A nanobody against a bacterial biotin/lipoyl attachment domain

The target was a bacterial biotin/lipoyl attachment domain, a small fold that typically carries a tethered cofactor between enzyme active sites. The binder was a nanobody of 113 residues. All structures were computed, and every outcome came from comparing predicted interfaces rather than from measurement.

Target sequence: MVEVRLPQLGDSVTKAVVTSWLKAEGDRVEKDEPLLEVTTDKVTVEVPAEVSGVLKEIVAKEGDHVRMDDVLCRIEEG

Starting nanobody: DVQLVESGGGLVQPGGSLRLSCAASESKFSRIQMAWYRQGPGEQRELVAVILTSGRTDYADSVKGRFTISRDNAKNMVYLLMSNLRPEDTAVYYCNRGYLGPWGQGTQVTVSS

Modelled complex:
């Protein structure tokens, strides 16, 4: 099980809000495919899948405040 | 591998315009977001524009209404059209995917009278 974590979005950006999930639990995802949108203090960006597989668990829900390295979801690789 | 090459920078007067280009080697270009960052003298690198995989765009407040990001997926190109440039826009401009990743050399934009 691979944990997808909030990446570093910029040199000084350490936190964001989850604004939209683009995938649901049970969905197949491909590496680099966008999983969710997060919004920093000014800009919305997408967070991609790090591996191909099945999205097993959404950990950070829409509206959640997240920091760099917080777990966002879990992917079963394969 | 993703290789990103920025170009189009230069010296312009205040109020001028430039269009920056970013050539990407990514074979799945249409499946990734692209962004422009800049780093001014003594500053940290900041995101100024992003184009999402949906085609939706977003901008930092400091450049809204003056900068336009666009992409050509057939050519693997991303552009930043900069208008009404100000001295505070002076920076090295980089393209990237909006996350951690290798940075290119960037392209210098200098706005000075």

The site comprised the target strand from V43 to P48, the loop around Q8, and nearby charged residues. The nanobody's CDR1 and CDR2 loops met the strand, while CDR3 and part of the framework met the loop. Numbering runs sequentially along each chain, and the starting design served as the first lead.

According to the structural model, L52→N in CDR2 decreased binding. Leucine had rested against target V45 and E46, whereas asparagine reached only E46. A polar amide was probably a poor cover for the hydrophobic valine.

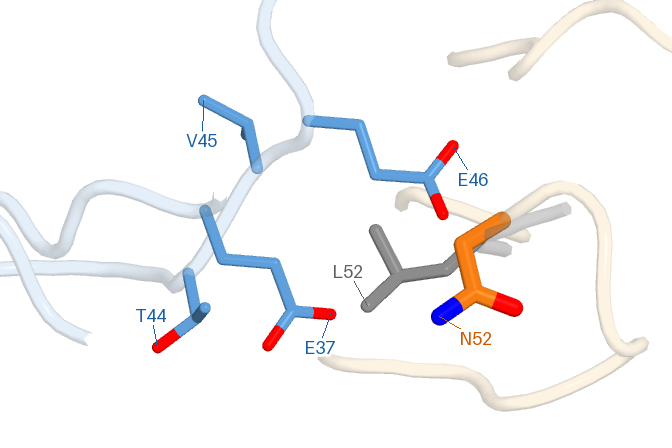
L52→N beside target V45 and E46, with the old side chain gray, the new one orange and target residues blue. These views use one predicted model apiece and draw its polar contacts as dashes; the description keeps to bonds found in a majority of the models.

For T53→S, also in CDR2, the predicted binding outlook was neutral. Serine kept threonine's hydrogen bonds to target E46 but gave up its packing against P34 and E46, suggesting that the methyl group contributed little. The lead was unchanged.

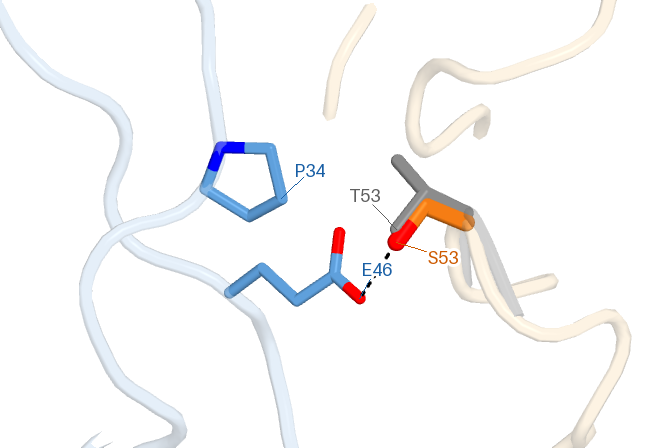
T53→S with target P34 and E46.

Introduced into the current lead, G98→N in CDR3 produced a predicted gain in binding. Glycine had grazed target L9, and asparagine made no lasting contact. However, binder Y99 moved from target P7 and P48 toward Q8, G10 and D11, while binder Y37 lost its hydrogen bond to the target L9 backbone. The benefit may have come indirectly, from reshaping CDR3. This mutant became the lead.

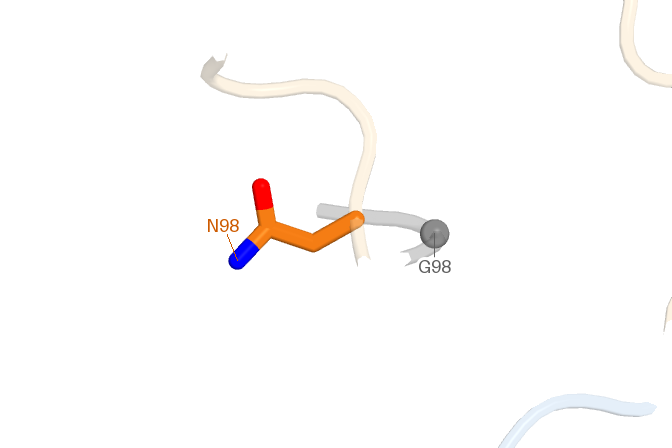
G98→N, with no target residue near enough to be drawn.

The modelled outcome of L100→R in CDR3 was a loss of engagement. Arginine traded leucine's packing on target Q8 for a salt bridge with E50. Although some contacts formed elsewhere, binder Y99 lost its new hold on target Q8, G10 and D11, which may have outweighed them.

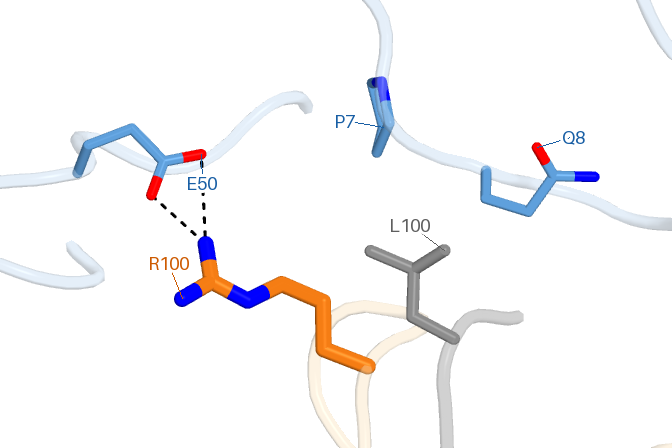
L100→R with target P7, Q8 and E50.

In the computational screen, R31→G in CDR1 with Y99→L and L100→R in CDR3 was predicted to strengthen binding. Position 31 remained peripheral. Tyrosine 99 had lain along target Q8 to D11, but leucine settled against P7 and V45 and paired its backbone with that of Q8. Binder R100 engaged target P48 and E50, and binder Y37 hydrogen-bonded to the target Q8 backbone. The arginine that had been unfavorable alone was thus accommodated in new company, though no mutation could take sole credit. All three were carried forward, in a pose that also brought binder E26 near target D32.

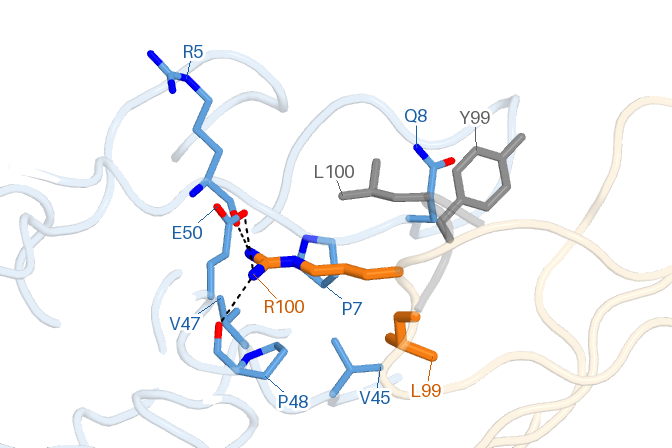
Y99→L and L100→R near target P7, Q8, V45, P48 and E50, with the old binder laid onto the new pose.

Engineered into the current lead, the CDR1 mutation E26→S tightened predicted binding. Serine made no persistent target contact, so the gain most likely came from removing a negative charge beside target D32. This mutant became the lead.

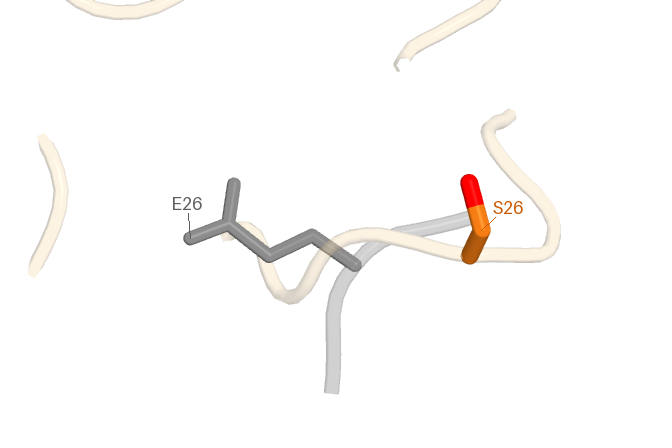
E26→S, with the old binder laid onto the new pose and no target residue within drawing range.

According to the model, I32→S, Y59→R and L99→S together decreased binding sharply. Binder positions 32 and 59 had only brushed the target. Serine 99 kept the backbone pairing with target Q8 but no longer reached V45. Backbone hydrogen bonds that the lead had made to target D32 and R5, through binder N98 and R100 respectively, also vanished. Lost hydrophobic packing was a plausible cause, although it was not isolated.

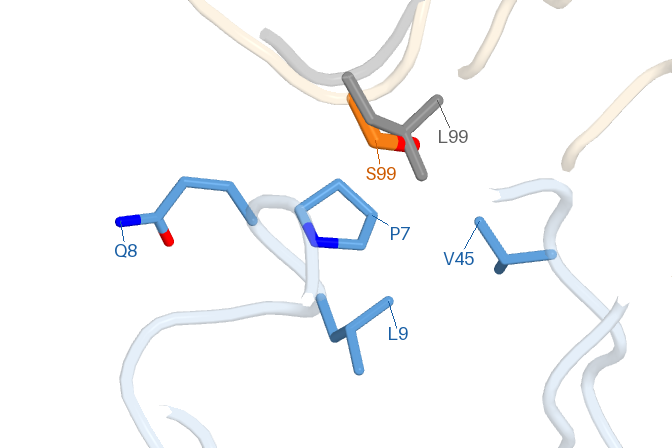
L99→S with target P7, Q8, L9 and V45.

The predicted binding outlook for L52→Q, R56→P and N98→T was strongly negative. The model could not place this mutant reliably. The original residues had supplied packing on target V45, a salt bridge with E37 and a hydrogen bond to the D32 backbone, respectively, and any of these might have been missed.

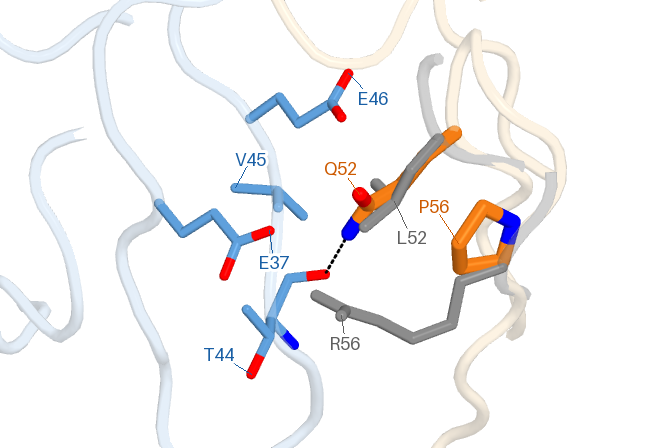
L52→Q and R56→P with target E37, V45 and E46.

Introduced into the current lead, N98→L produced a large predicted loss in binding. Asparagine had hydrogen-bonded to the target D32 backbone and leaned on P48. Leucine, which has no polar side-chain group, lay against V45 instead. Binder Y37 and L99 both lost their hydrogen bonds to the target Q8 backbone, so the disturbance appeared to spread beyond the mutated position.

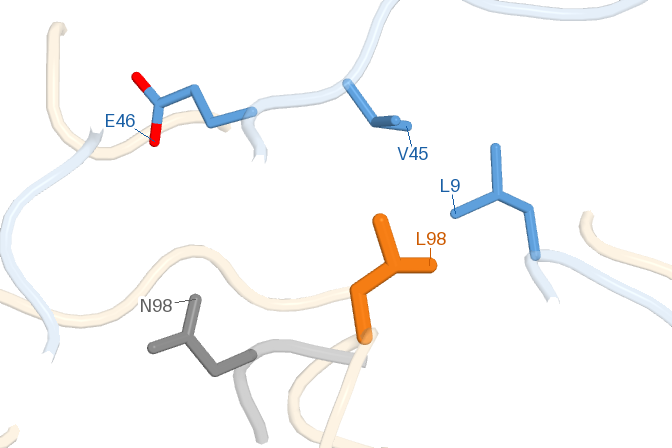
N98→L near target L9, V45 and E46, with the old binder laid onto the new pose.

For D58→E in CDR2, the computed outcome was essentially no change in engagement. The longer acid preserved the packing on target V43 and the hydrogen bond to the T44 backbone, and added contact with T44. Either length seemed to fit, and the lead kept aspartate.

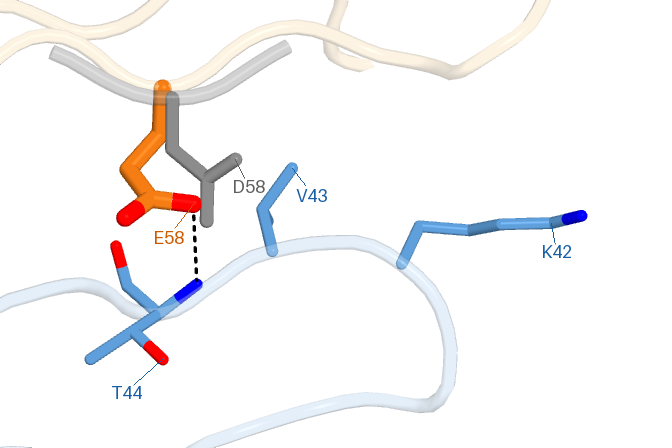
D58→E with target K42, V43 and T44.

In the screen, L52→I, T53→Q and R100→Y were together predicted to weaken binding greatly. No dependable pose emerged. The mutations altered both the CDR2 contacts around target V45 and E46 and the CDR3 contacts around P48 and E50, and their effects could not be separated.

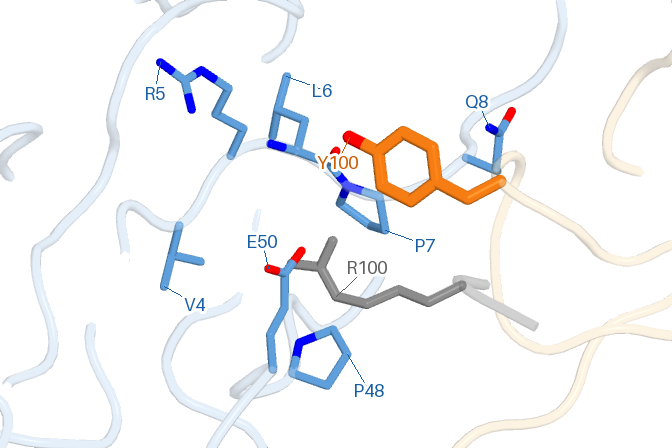
R100→Y near target R5, P7, P48 and E50, with the mutant laid onto the earlier design's pose.

Engineered into the current lead, N98→Y loosened predicted binding considerably. Tyrosine still touched target P48 and hydrogen-bonded to D32, though no longer to its backbone. Yet binder Y37 and L99 lost their hydrogen bonds to target Q8, as did binder R100 to target R5. The ring apparently made its own contacts at its neighbors' expense.

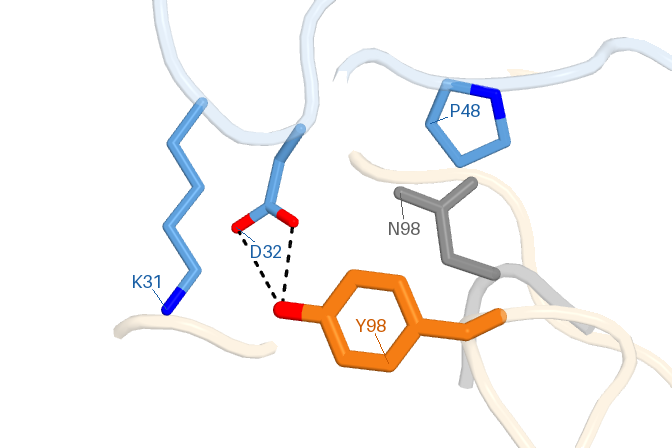
N98→Y with target K31, D32 and P48.

According to the model, R100→N left binding about the same. Asparagine merely skimmed target Q8 and P48, giving up arginine's packing, its hydrogen bonds to the R5 and P48 backbones and its salt bridge with E50. The contacts did not explain why so little changed. The lead retained arginine.

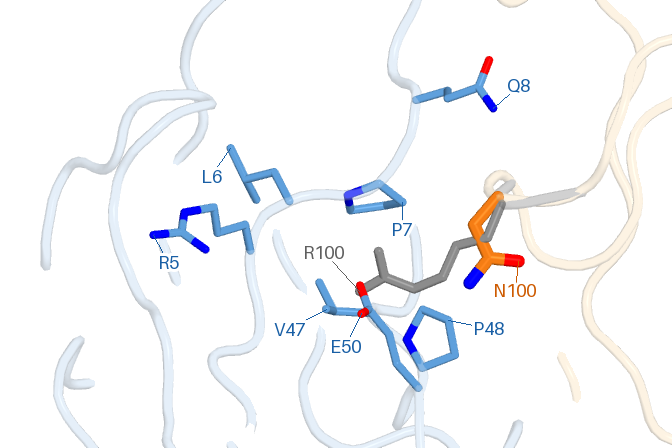
R100→N with target R5, P7, Q8, P48 and E50.

For N98→I, the predicted binding outlook was strongly negative. Isoleucine left target D32 and P48 and made only glancing contact with L9 and V45. Framework residues Y37, Q44 and R45 lost contacts with target Q8, S12 and D11, respectively. As with leucine and tyrosine, a bulkier, less polar residue here seemed to unseat the binder from the target loop.

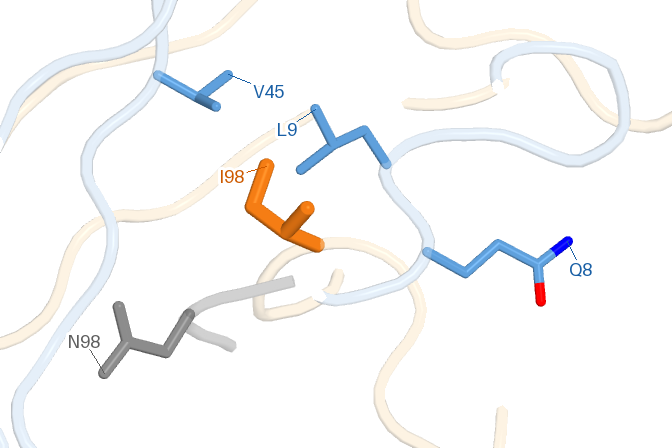
N98→I near target Q8, L9 and V45, with the old binder laid onto the new pose.

Introduced together, I32→R, V50→F and L52→M produced a large predicted loss in binding. Binder I32 had only grazed target D32, but binder V50 and L52 had both covered target V45. Crowding there by phenylalanine was one possibility, which could not be checked because the pose was too uncertain.

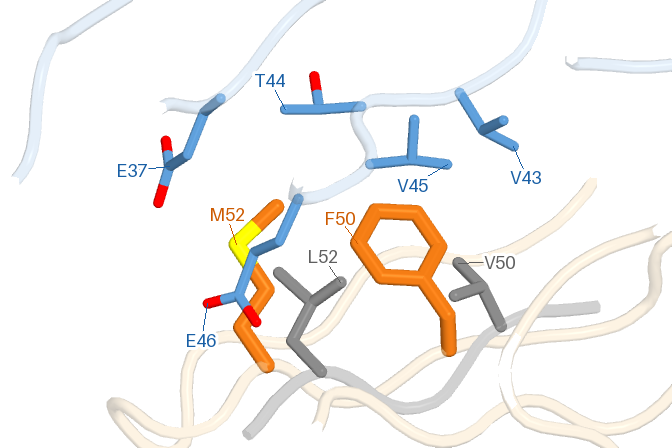
L52→M and V50→F with target V43, V45 and E46.

The modelled outcome of T53→S, now made in the current lead, was again no appreciable change. The hydrogen bonds to target E46 survived the loss of packing on P34 and E46, consistent with the hydroxyl and backbone doing the useful work. Threonine stayed.

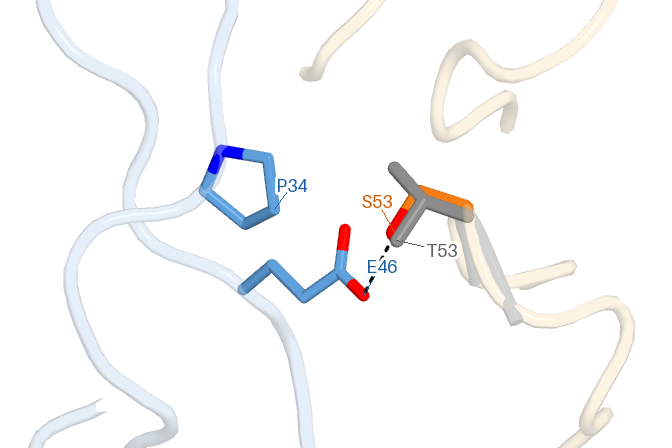
T53→S beside target P34 and E46.

In the screen, S54→I, Y59→F and L99→H were jointly predicted to weaken binding. Binder positions 54 and 59 stayed at the margin. Histidine kept leucine's contacts with target P7 and V45 and added L9, but lost the backbone pairing with Q8. Binder Y37 and N98 also lost hydrogen bonds to target Q8 and D32. New packing and a salt bridge from binder R100 to target D32 evidently did not compensate.

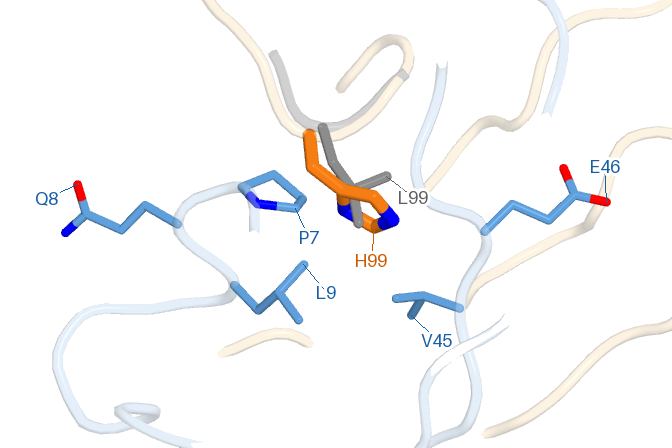
L99→H with target P7, Q8, L9 and V45.

Engineered into the current lead, L52→F, R97→N and R100→P loosened predicted binding severely. The model found no trustworthy pose. The mutations enlarged the residue over target V45, removed arginines paired with target D32 and E50, and put a backbone-restricting proline into CDR3, leaving several possible causes.

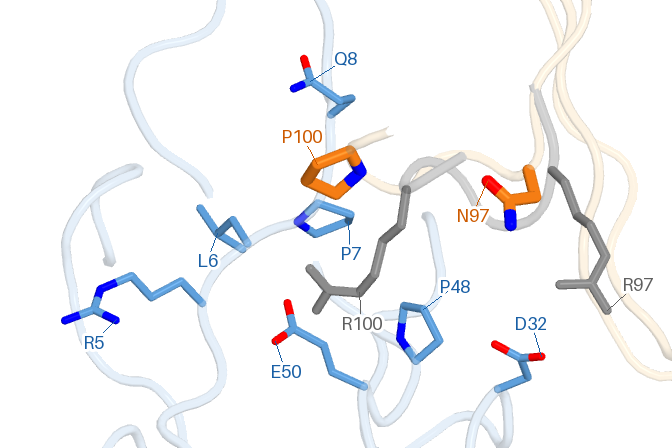
R100→P and R97→N near target P7, D32, P48 and E50, with the mutant laid onto the earlier design's pose.

The best design overall carried E26→S, R31→G, G98→N, Y99→L and L100→R. Its interface was modelled with confidence, and its predicted binding was far better than that of the starting nanobody.

Final nanobody: DVQLVESGGGLVQPGGSLRLSCAASSSKFSGIQMAWYRQGPGEQRELVAVILTSGRTDYADSVKGRFTISRDNAKNMVYLLMSNLRPEDTAVYYCNRNLRGPWGQGTQVTVSS

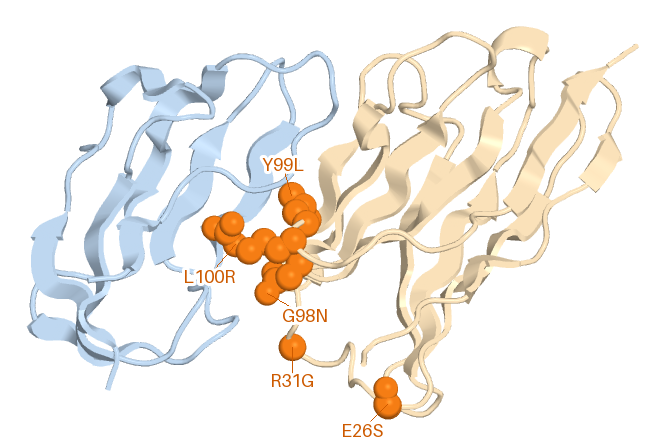
The final complex, with the target pale blue, the binder pale orange and side chains that differ from the start shown as orange spheres.

The predictions favored a binder that covered target V45 with moderately sized aliphatic side chains, supplied by V50, L52 and L99, and hydrogen-bonded to the target Q8 backbone through Y37 and L99. Binder position 98 was best served by asparagine, which reached the target D32 backbone. Threonine or serine at 53 suited target E46, and either acid at 58 suited the T44 backbone. Binder R56, D61 and R97 complemented target E37, K42 and D32, although none was tested alone, while position 100 accepted asparagine as readily as arginine. The predictions disfavored an acid at binder position 26 near target D32, asparagine at 52, bulky hydrophobic or aromatic residues at 98, and changes that bought new contacts at the cost of the hydrogen bonds to target Q8.